User: A tyrosine on a helix is the only aromatic residue at this site on the target, a DUF3717 domain-containing protein from Burkholderiaceae. The binder is a nanobody, numbered sequentially rather than by an antibody scheme.

Target: MKANYSIADIEQAINYWTSHQAADSNLSLCPAARVLANIYGEMIYRRETSVAADALNGEQSRAIETALHQMELGLAP

Starting nanobody: QLQLVESGGGLVQAGGSMRLSCAASRNIITNPTGWHRQAPGKQRELVAKIFLGNTNYADSVKGRFTISRDNTKNTVYLQMNSLKVEDTAVYYCAALDPSSDTDYWGQGTQVTVSS

The predicted pose of the binder on its target:
Amino acid sequence: MKANYSIADIEQAINYWTSHQAADSNLSLCPAARVLANIYGEMIYRRETSVAADALNGEQSRAIETALHQMELGLAP
Amino acid sequence: QLQLVESGGGLVQAGGSMRLSCAASRNIITNPTGWHRQAPGKQRELVAKIFLGNTNYADSVKGRFTISRDNTKNTVYLQMNSLKVEDTAVYYCAALDPSSDTDYWGQGTQVTVSS
């Protein structure tokens, strides 16, 4: 487990969750992608390049850790 | 608020190509963005969407249309190749605010494909 996640880590995790999603009738994000997109947007707004791992709630932590682990294994969502 | 302005539409012959542009009034890195179209008498349909490194397309346009983004210009593009008469529609740019789940829409640009 990392002590901090970089803005690049957050972006990669969002890309993981949004990859291979079927085109549907709207622009909506799945729950994991949405919670990470909100973190990403807050970081952009505040001009922050990292976030402490212990500042994330359980849903956020699961979203990013699952993505990073699956990408290490070469797996898709 | 986010404003979106489409451009690039017009008249083109079947088999031709056209590129649409959607200029955003601010940075849209954090906004899923896409193109919809509405032909006369039909419901509006999603054509293509892009967010960060991911793109998705409607089956009817796969292999012919390409969505792309230039973050330095706050602009999203739709490259349309091998155009068909059935692609005739008003094309709308849209972007999602994921924090409020609210869409922003442009005014639309007409694309007319003649045989």

How do they meet?

Expert: The binder's CDR1 lies against target Tyr40, CDR2 stretches from the helix bearing target Ile14 to the loop around Asp24, and CDR3 reaches target Leu27 and Asn38. All structures and shifts in binding here are computed, and none has been checked by experiment.

User: What does binder Thr30 to Val do?

Expert: Thr30, in CDR1, rests on target Tyr40 and Gly41. Predicted affinity is essentially unchanged, so the starting design stays. The similarly shaped valine touches the same residues, suggesting that the hydroxyl contributes little.

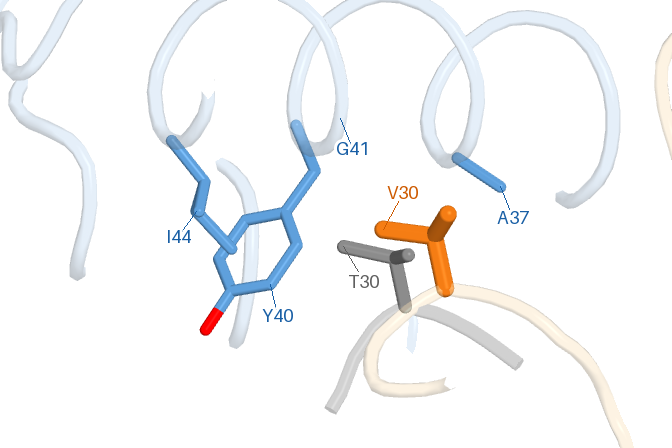
Binder Thr30 to Val, with the old side chain gray, the new one orange, and target residues including Tyr40 and Gly41 blue. The close-ups each come from a single predicted structure, whose polar contacts are dashed; the text goes by what most predictions agree on, which may be fewer bonds.

User: How about Phe51 to Thr with Ala95 to Ser?

Expert: Phe51 in CDR2 contacts target Ile14, Leu29 and Ala37, while Ala95 in CDR3 grazes target Leu27. Predicted affinity decreases, and both substitutions are dropped. Thr51 trades those hydrophobic partners for target Thr18, and Ser95 remains peripheral. Losing the ring is the likelier cause, though this step does not isolate it.

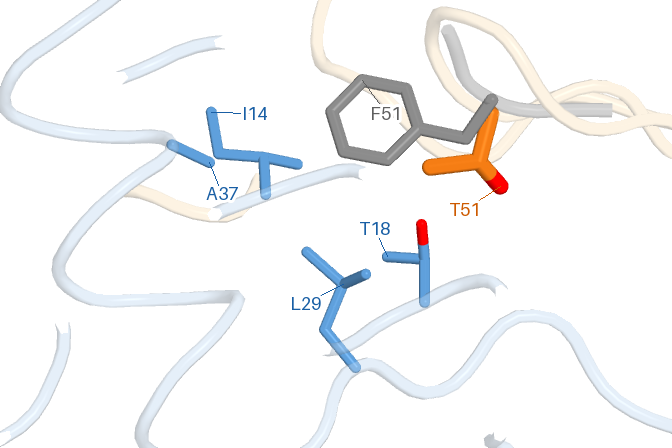
Binder Phe51 to Thr beside target Ile14, Thr18, Leu29 and Ala37.

User: And Lys49 to His?

Expert: This CDR2 lysine forms a salt bridge with target Asp24, hydrogen bonds to the Asn26 backbone and leans on Leu27. Predicted affinity decreases sharply, so lysine stays. The variant cannot be placed reliably on the target. Histidine, shorter and mostly uncharged, probably cannot replace lysine's hold on this loop.

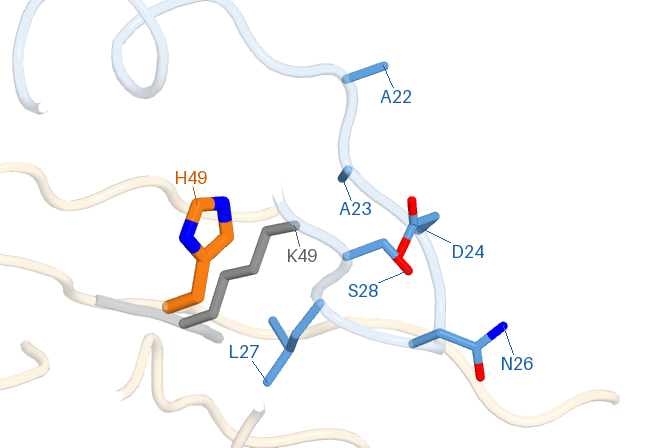
Binder Lys49 to His near target Asp24, Asn26 and Leu27.

User: What happens with Leu52 to Phe?

Expert: Leu52, in CDR2, sits against target Glu11, Ile14 and Tyr40. Predicted affinity increases, making this the best design so far. Phenylalanine keeps the same partners, and its broad ring may fill the space between the helices more fully. Nearby, binder Phe51 exchanges target Ala37 for Thr18.

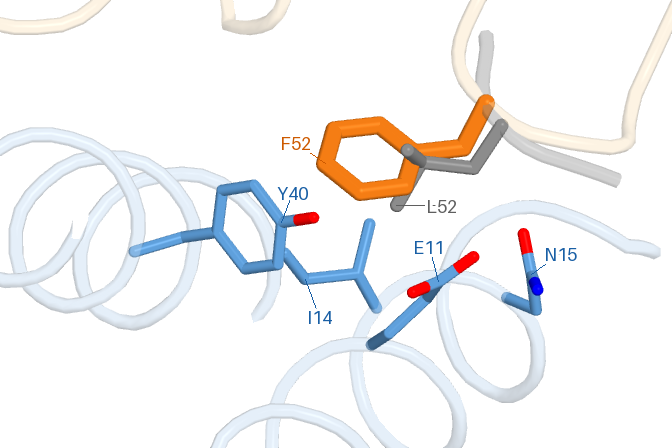
Binder Leu52 to Phe among target Glu11, Ile14, Asn15 and Tyr40.

User: On that background, what about Thr30 to Ala and Gly53 to Asp?

Expert: Thr30 now touches target Tyr40, and Gly53 in CDR2 hydrogen bonds through its backbone to target Asn15. The pair increases predicted affinity, and both are carried forward. Ala30 only skims the target. Asp53 keeps the backbone bond and adds a side-chain hydrogen bond and packing with Asn15. That may outweigh its closeness to the negative charge of target Glu11, but either substitution could contribute.

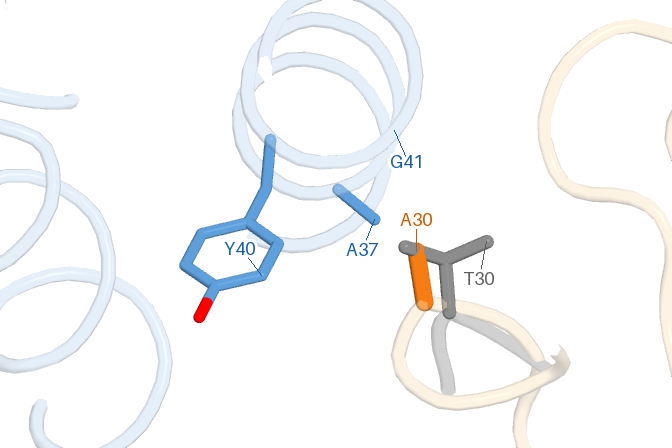
Binder Thr30 to Ala beside target Ala37, Tyr40 and Gly41.

User: What does Pro98 to Val do?

Expert: Pro98, in CDR3, lies on target Leu29 and Ala37, with a backbone hydrogen bond to Arg34. Predicted affinity holds about level, and proline is retained. Valine contacts all those residues, but that bond disappears, as does the one from binder Ser99 to target Asn38. Added packing may offset the lost bonds.

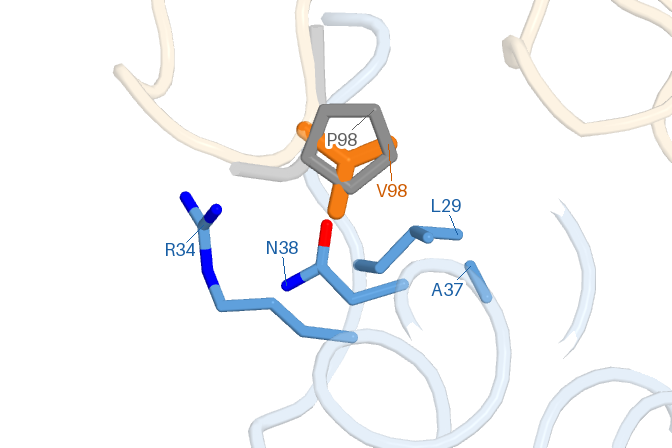
Binder Pro98 to Val near target Leu29, Arg34, Ala37 and Asn38.

User: And Asn56 to Val together with Asp103 to Arg?

Expert: Asn56 in CDR2 just brushes target Ala23, as Asp103 in CDR3 does target Leu27. There is no appreciable change in predicted affinity, so neither is kept. Val56 settles against target Gln21 and Ala23, while Arg103 hardly reaches Asn26. Binder Lys49 loses its bond to the target Asn26 backbone, so gains and losses around the loop may cancel.

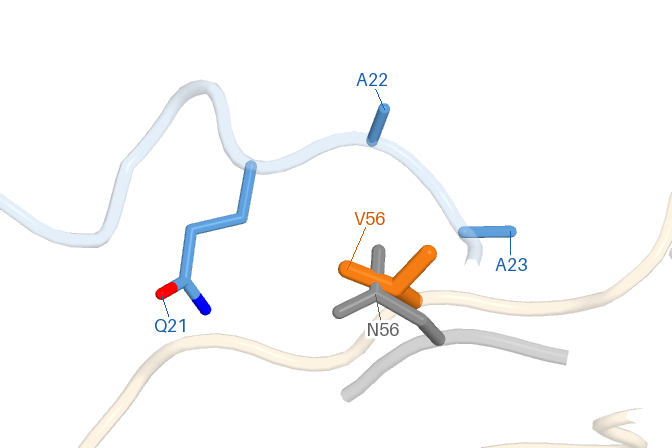
Binder Asn56 to Val beside target Gln21, Ala22 and Ala23.

User: How do Ile29 to Ala and Pro98 to Tyr fare?

Expert: Ile29 in CDR1 presses on target Tyr40, and Pro98 meets target Leu29, Arg34 and Ala37. Predicted affinity decreases, and the pair is set aside. Ala29 scarcely reaches Tyr40. Tyr98 lies on target Ala37 and Asn38, and the backbone bonds from binder positions 98 and 99 vanish. Val98 loses those too without a net penalty, which points toward the shortened residue 29 or tyrosine's bulk.

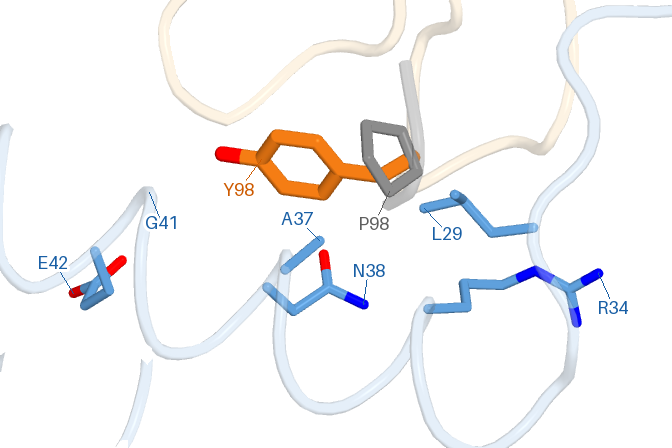
Binder Pro98 to Tyr near target Leu29, Arg34, Ala37 and Asn38.

User: What about Pro32 to Phe, Gly34 to Val and Phe52 to Tyr?

Expert: In CDR1, Pro32 contacts target Leu29 and Gly34 grazes target Leu27, while Phe52 sits against target Glu11, Ile14 and Tyr40. A large decrease in predicted affinity follows, and none is adopted. No dependable bound arrangement emerges. Each substitution adds bulk, so crowding is plausible, but the blame cannot be divided.

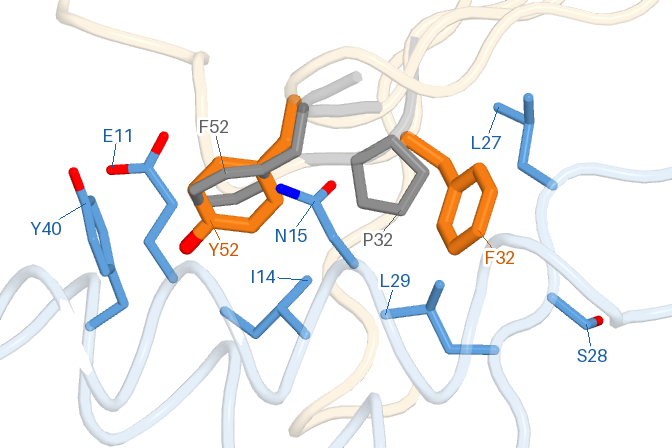
Binder Phe52 to Tyr and Pro32 to Phe, overlaid on the earlier pose, near target Ile14, Leu29 and Tyr40.

User: And Pro32 to Leu, Phe51 to Ser and Phe52 to Leu?

Expert: Pro32 touches target Leu29, Phe51 covers target Ile14, Thr18 and Leu29, and Phe52 spans target Glu11, Ile14 and Tyr40. Predicted affinity decreases steeply, leaving the best design so far unchanged. The variant's placement is too uncertain to read contacts from. Removing both rings may strip the hydrophobic center, and replacing proline could reshape CDR1.

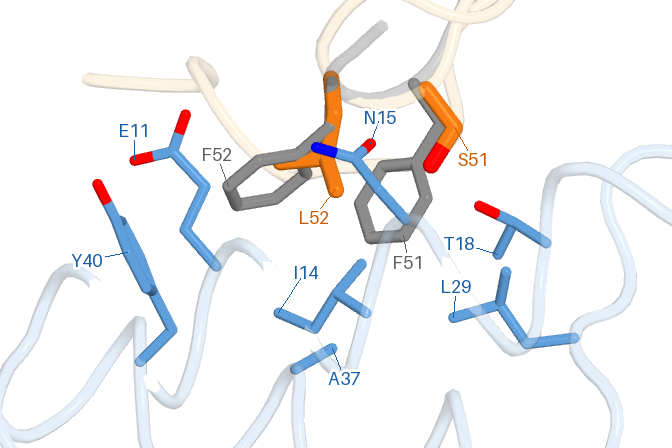
Binder Phe52 to Leu and Phe51 to Ser, overlaid on the earlier pose, near target Ile14, Leu29 and Tyr40.

User: What comes of Phe52 to Ser with Asp101 to Gly?

Expert: Phe52 has those same partners, and Asp101 in CDR3 lightly touches target Arg34. This step decreases predicted affinity and is discarded. Ser52 hydrogen bonds to target Asn15, and Gly101 makes no lasting contact. The new bond probably cannot repay the ring's packing, though glycine may also loosen CDR3.

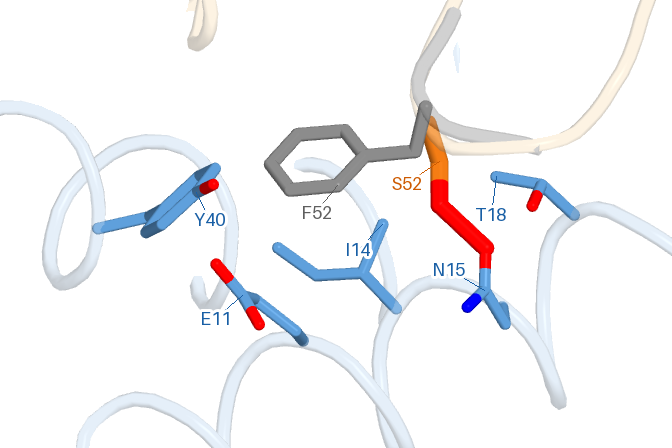
Binder Phe52 to Ser among target Glu11, Ile14, Asn15 and Tyr40.

User: What about Phe52 to Leu with Ala95 to Arg?

Expert: Phe52 lies on target Glu11, Ile14 and Tyr40, while Ala95 is at the fringe of target Leu27. Predicted affinity decreases greatly, and neither is retained. Leu52 keeps the ring's partners and adds target Asn15, while Arg95 stays marginal. Undoing the earlier gain at 52 probably costs something, but the contacts do not explain so large a drop.

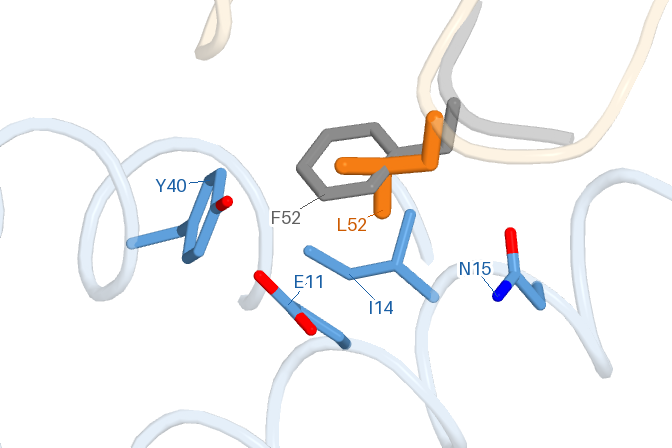
Binder Phe52 to Leu beside target Glu11, Ile14, Asn15 and Tyr40.

User: How does Leu96 to Ile turn out?

Expert: Leu96, in CDR3, rests on target Leu27 and Ser28. Predicted affinity decreases, so leucine remains. Isoleucine holds Leu27 but loses Ser28. Since the two side chains are equal in size, branching nearer the backbone seems to fit this loop less well.

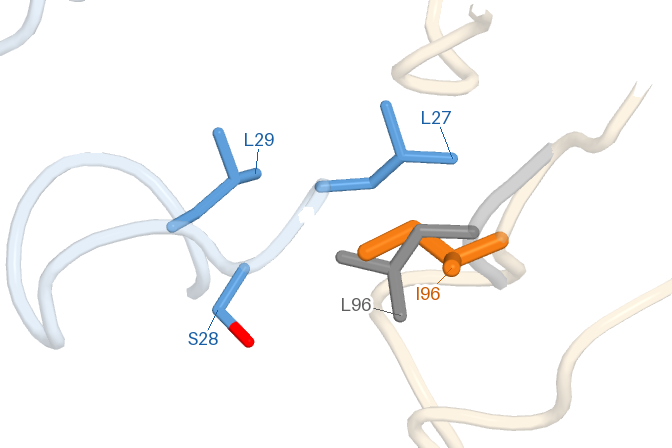
Binder Leu96 to Ile against target Leu27, Ser28 and Leu29.

User: And Phe52 to His?

Expert: The phenyl ring contacts target Glu11, Ile14 and Tyr40. With histidine, predicted affinity decreases sharply, and the substitution is rejected. His52 still meets Ile14 and Tyr40 but loses Glu11. A smaller, polar ring is probably costly to bury against this largely nonpolar patch.

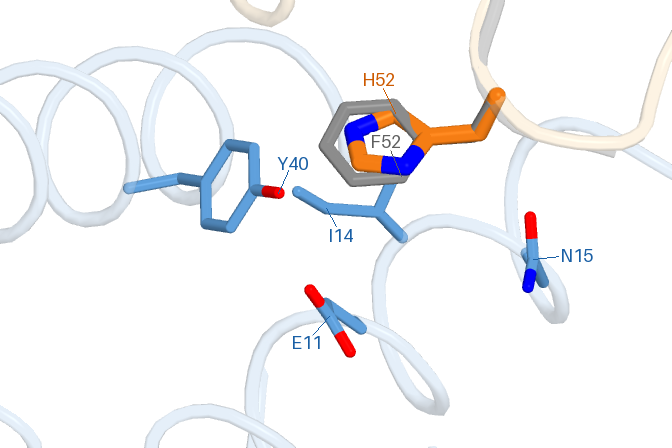
Binder Phe52 to His among target Glu11, Ile14, Asn15 and Tyr40.

User: What do Asn54 to Leu, Asn56 to Trp and Asp103 to Met do?

Expert: Asn54 in CDR2 hydrogen bonds to target Asn15 and Thr18 and touches Ser19. Asn56 and Asp103 only graze target Ala23 and Leu27, respectively. Predicted affinity increases, and all three are carried forward. Leu54 gives up the hydrogen bonds but rests on target Thr18, Trp56 spreads across target Ala23, Asp24 and Ser25, and Met103 lies against target Leu27. Fuller coverage of the loop is a likely reason, although no single substitution can be credited.

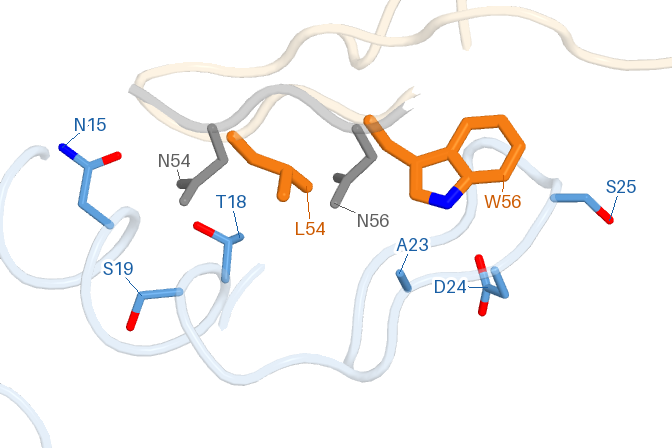
Binder Asn54 to Leu and Asn56 to Trp near target Thr18, Ala23, Asp24 and Ser25.

User: What about Phe52 to Tyr on its own?

Expert: Phe52 still sits against target Glu11, Ile14 and Tyr40. The decrease in predicted affinity is large, so phenylalanine stays. The variant has no trustworthy placement. Tyrosine adds only a hydroxyl, which suggests that this spot lacks either room or a hydrogen-bond partner for it.

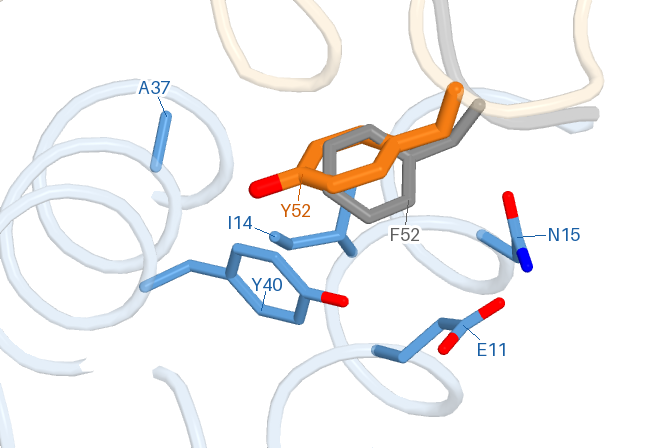
Binder Phe52 to Tyr, overlaid on the earlier pose, near target Glu11, Ile14 and Tyr40.

User: Which design is best overall?

Expert: It combines Thr30 to Ala, Leu52 to Phe, Gly53 to Asp, Asn54 to Leu, Asn56 to Trp and Asp103 to Met. Its predicted affinity is far above that of the start, and its interface is modelled with confidence.

Final nanobody: QLQLVESGGGLVQAGGSMRLSCAASRNIIANPTGWHRQAPGKQRELVAKIFFDLTWYADSVKGRFTISRDNTKNTVYLQMNSLKVEDTAVYYCAALDPSSDTMYWGQGTQVTVSS

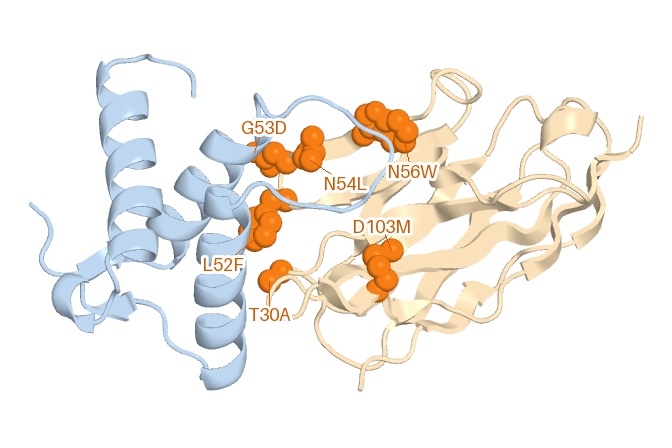
The whole final complex, with the target pale blue, the binder pale orange and the substituted side chains as orange spheres.

User: What does this target want from a binder?

Expert: The predictions favor a nonpolar aromatic center in CDR2, with binder Phe51 over target Ile14 and Leu29, and binder Phe52 between target Ile14 and Tyr40. At the target loop, they favor the long, positive Lys49 of the binder paired with target Asp24, and binder Leu96 on target Leu27.

Support for the rest comes only from combined substitutions. These favor binder Asp53 bonding to target Asn15, binder Ile29 and Leu54 against the helices, and the large hydrophobic Trp56 and Met103 along the loop. Binder positions 30 and 98 both tolerate valine.

The predictions argue against histidine at binder position 49, isoleucine at 96 and, less directly, small polar residues at 51. At 52, they favor keeping a plain phenyl ring and avoiding smaller or more polar side chains, even one as similar as tyrosine.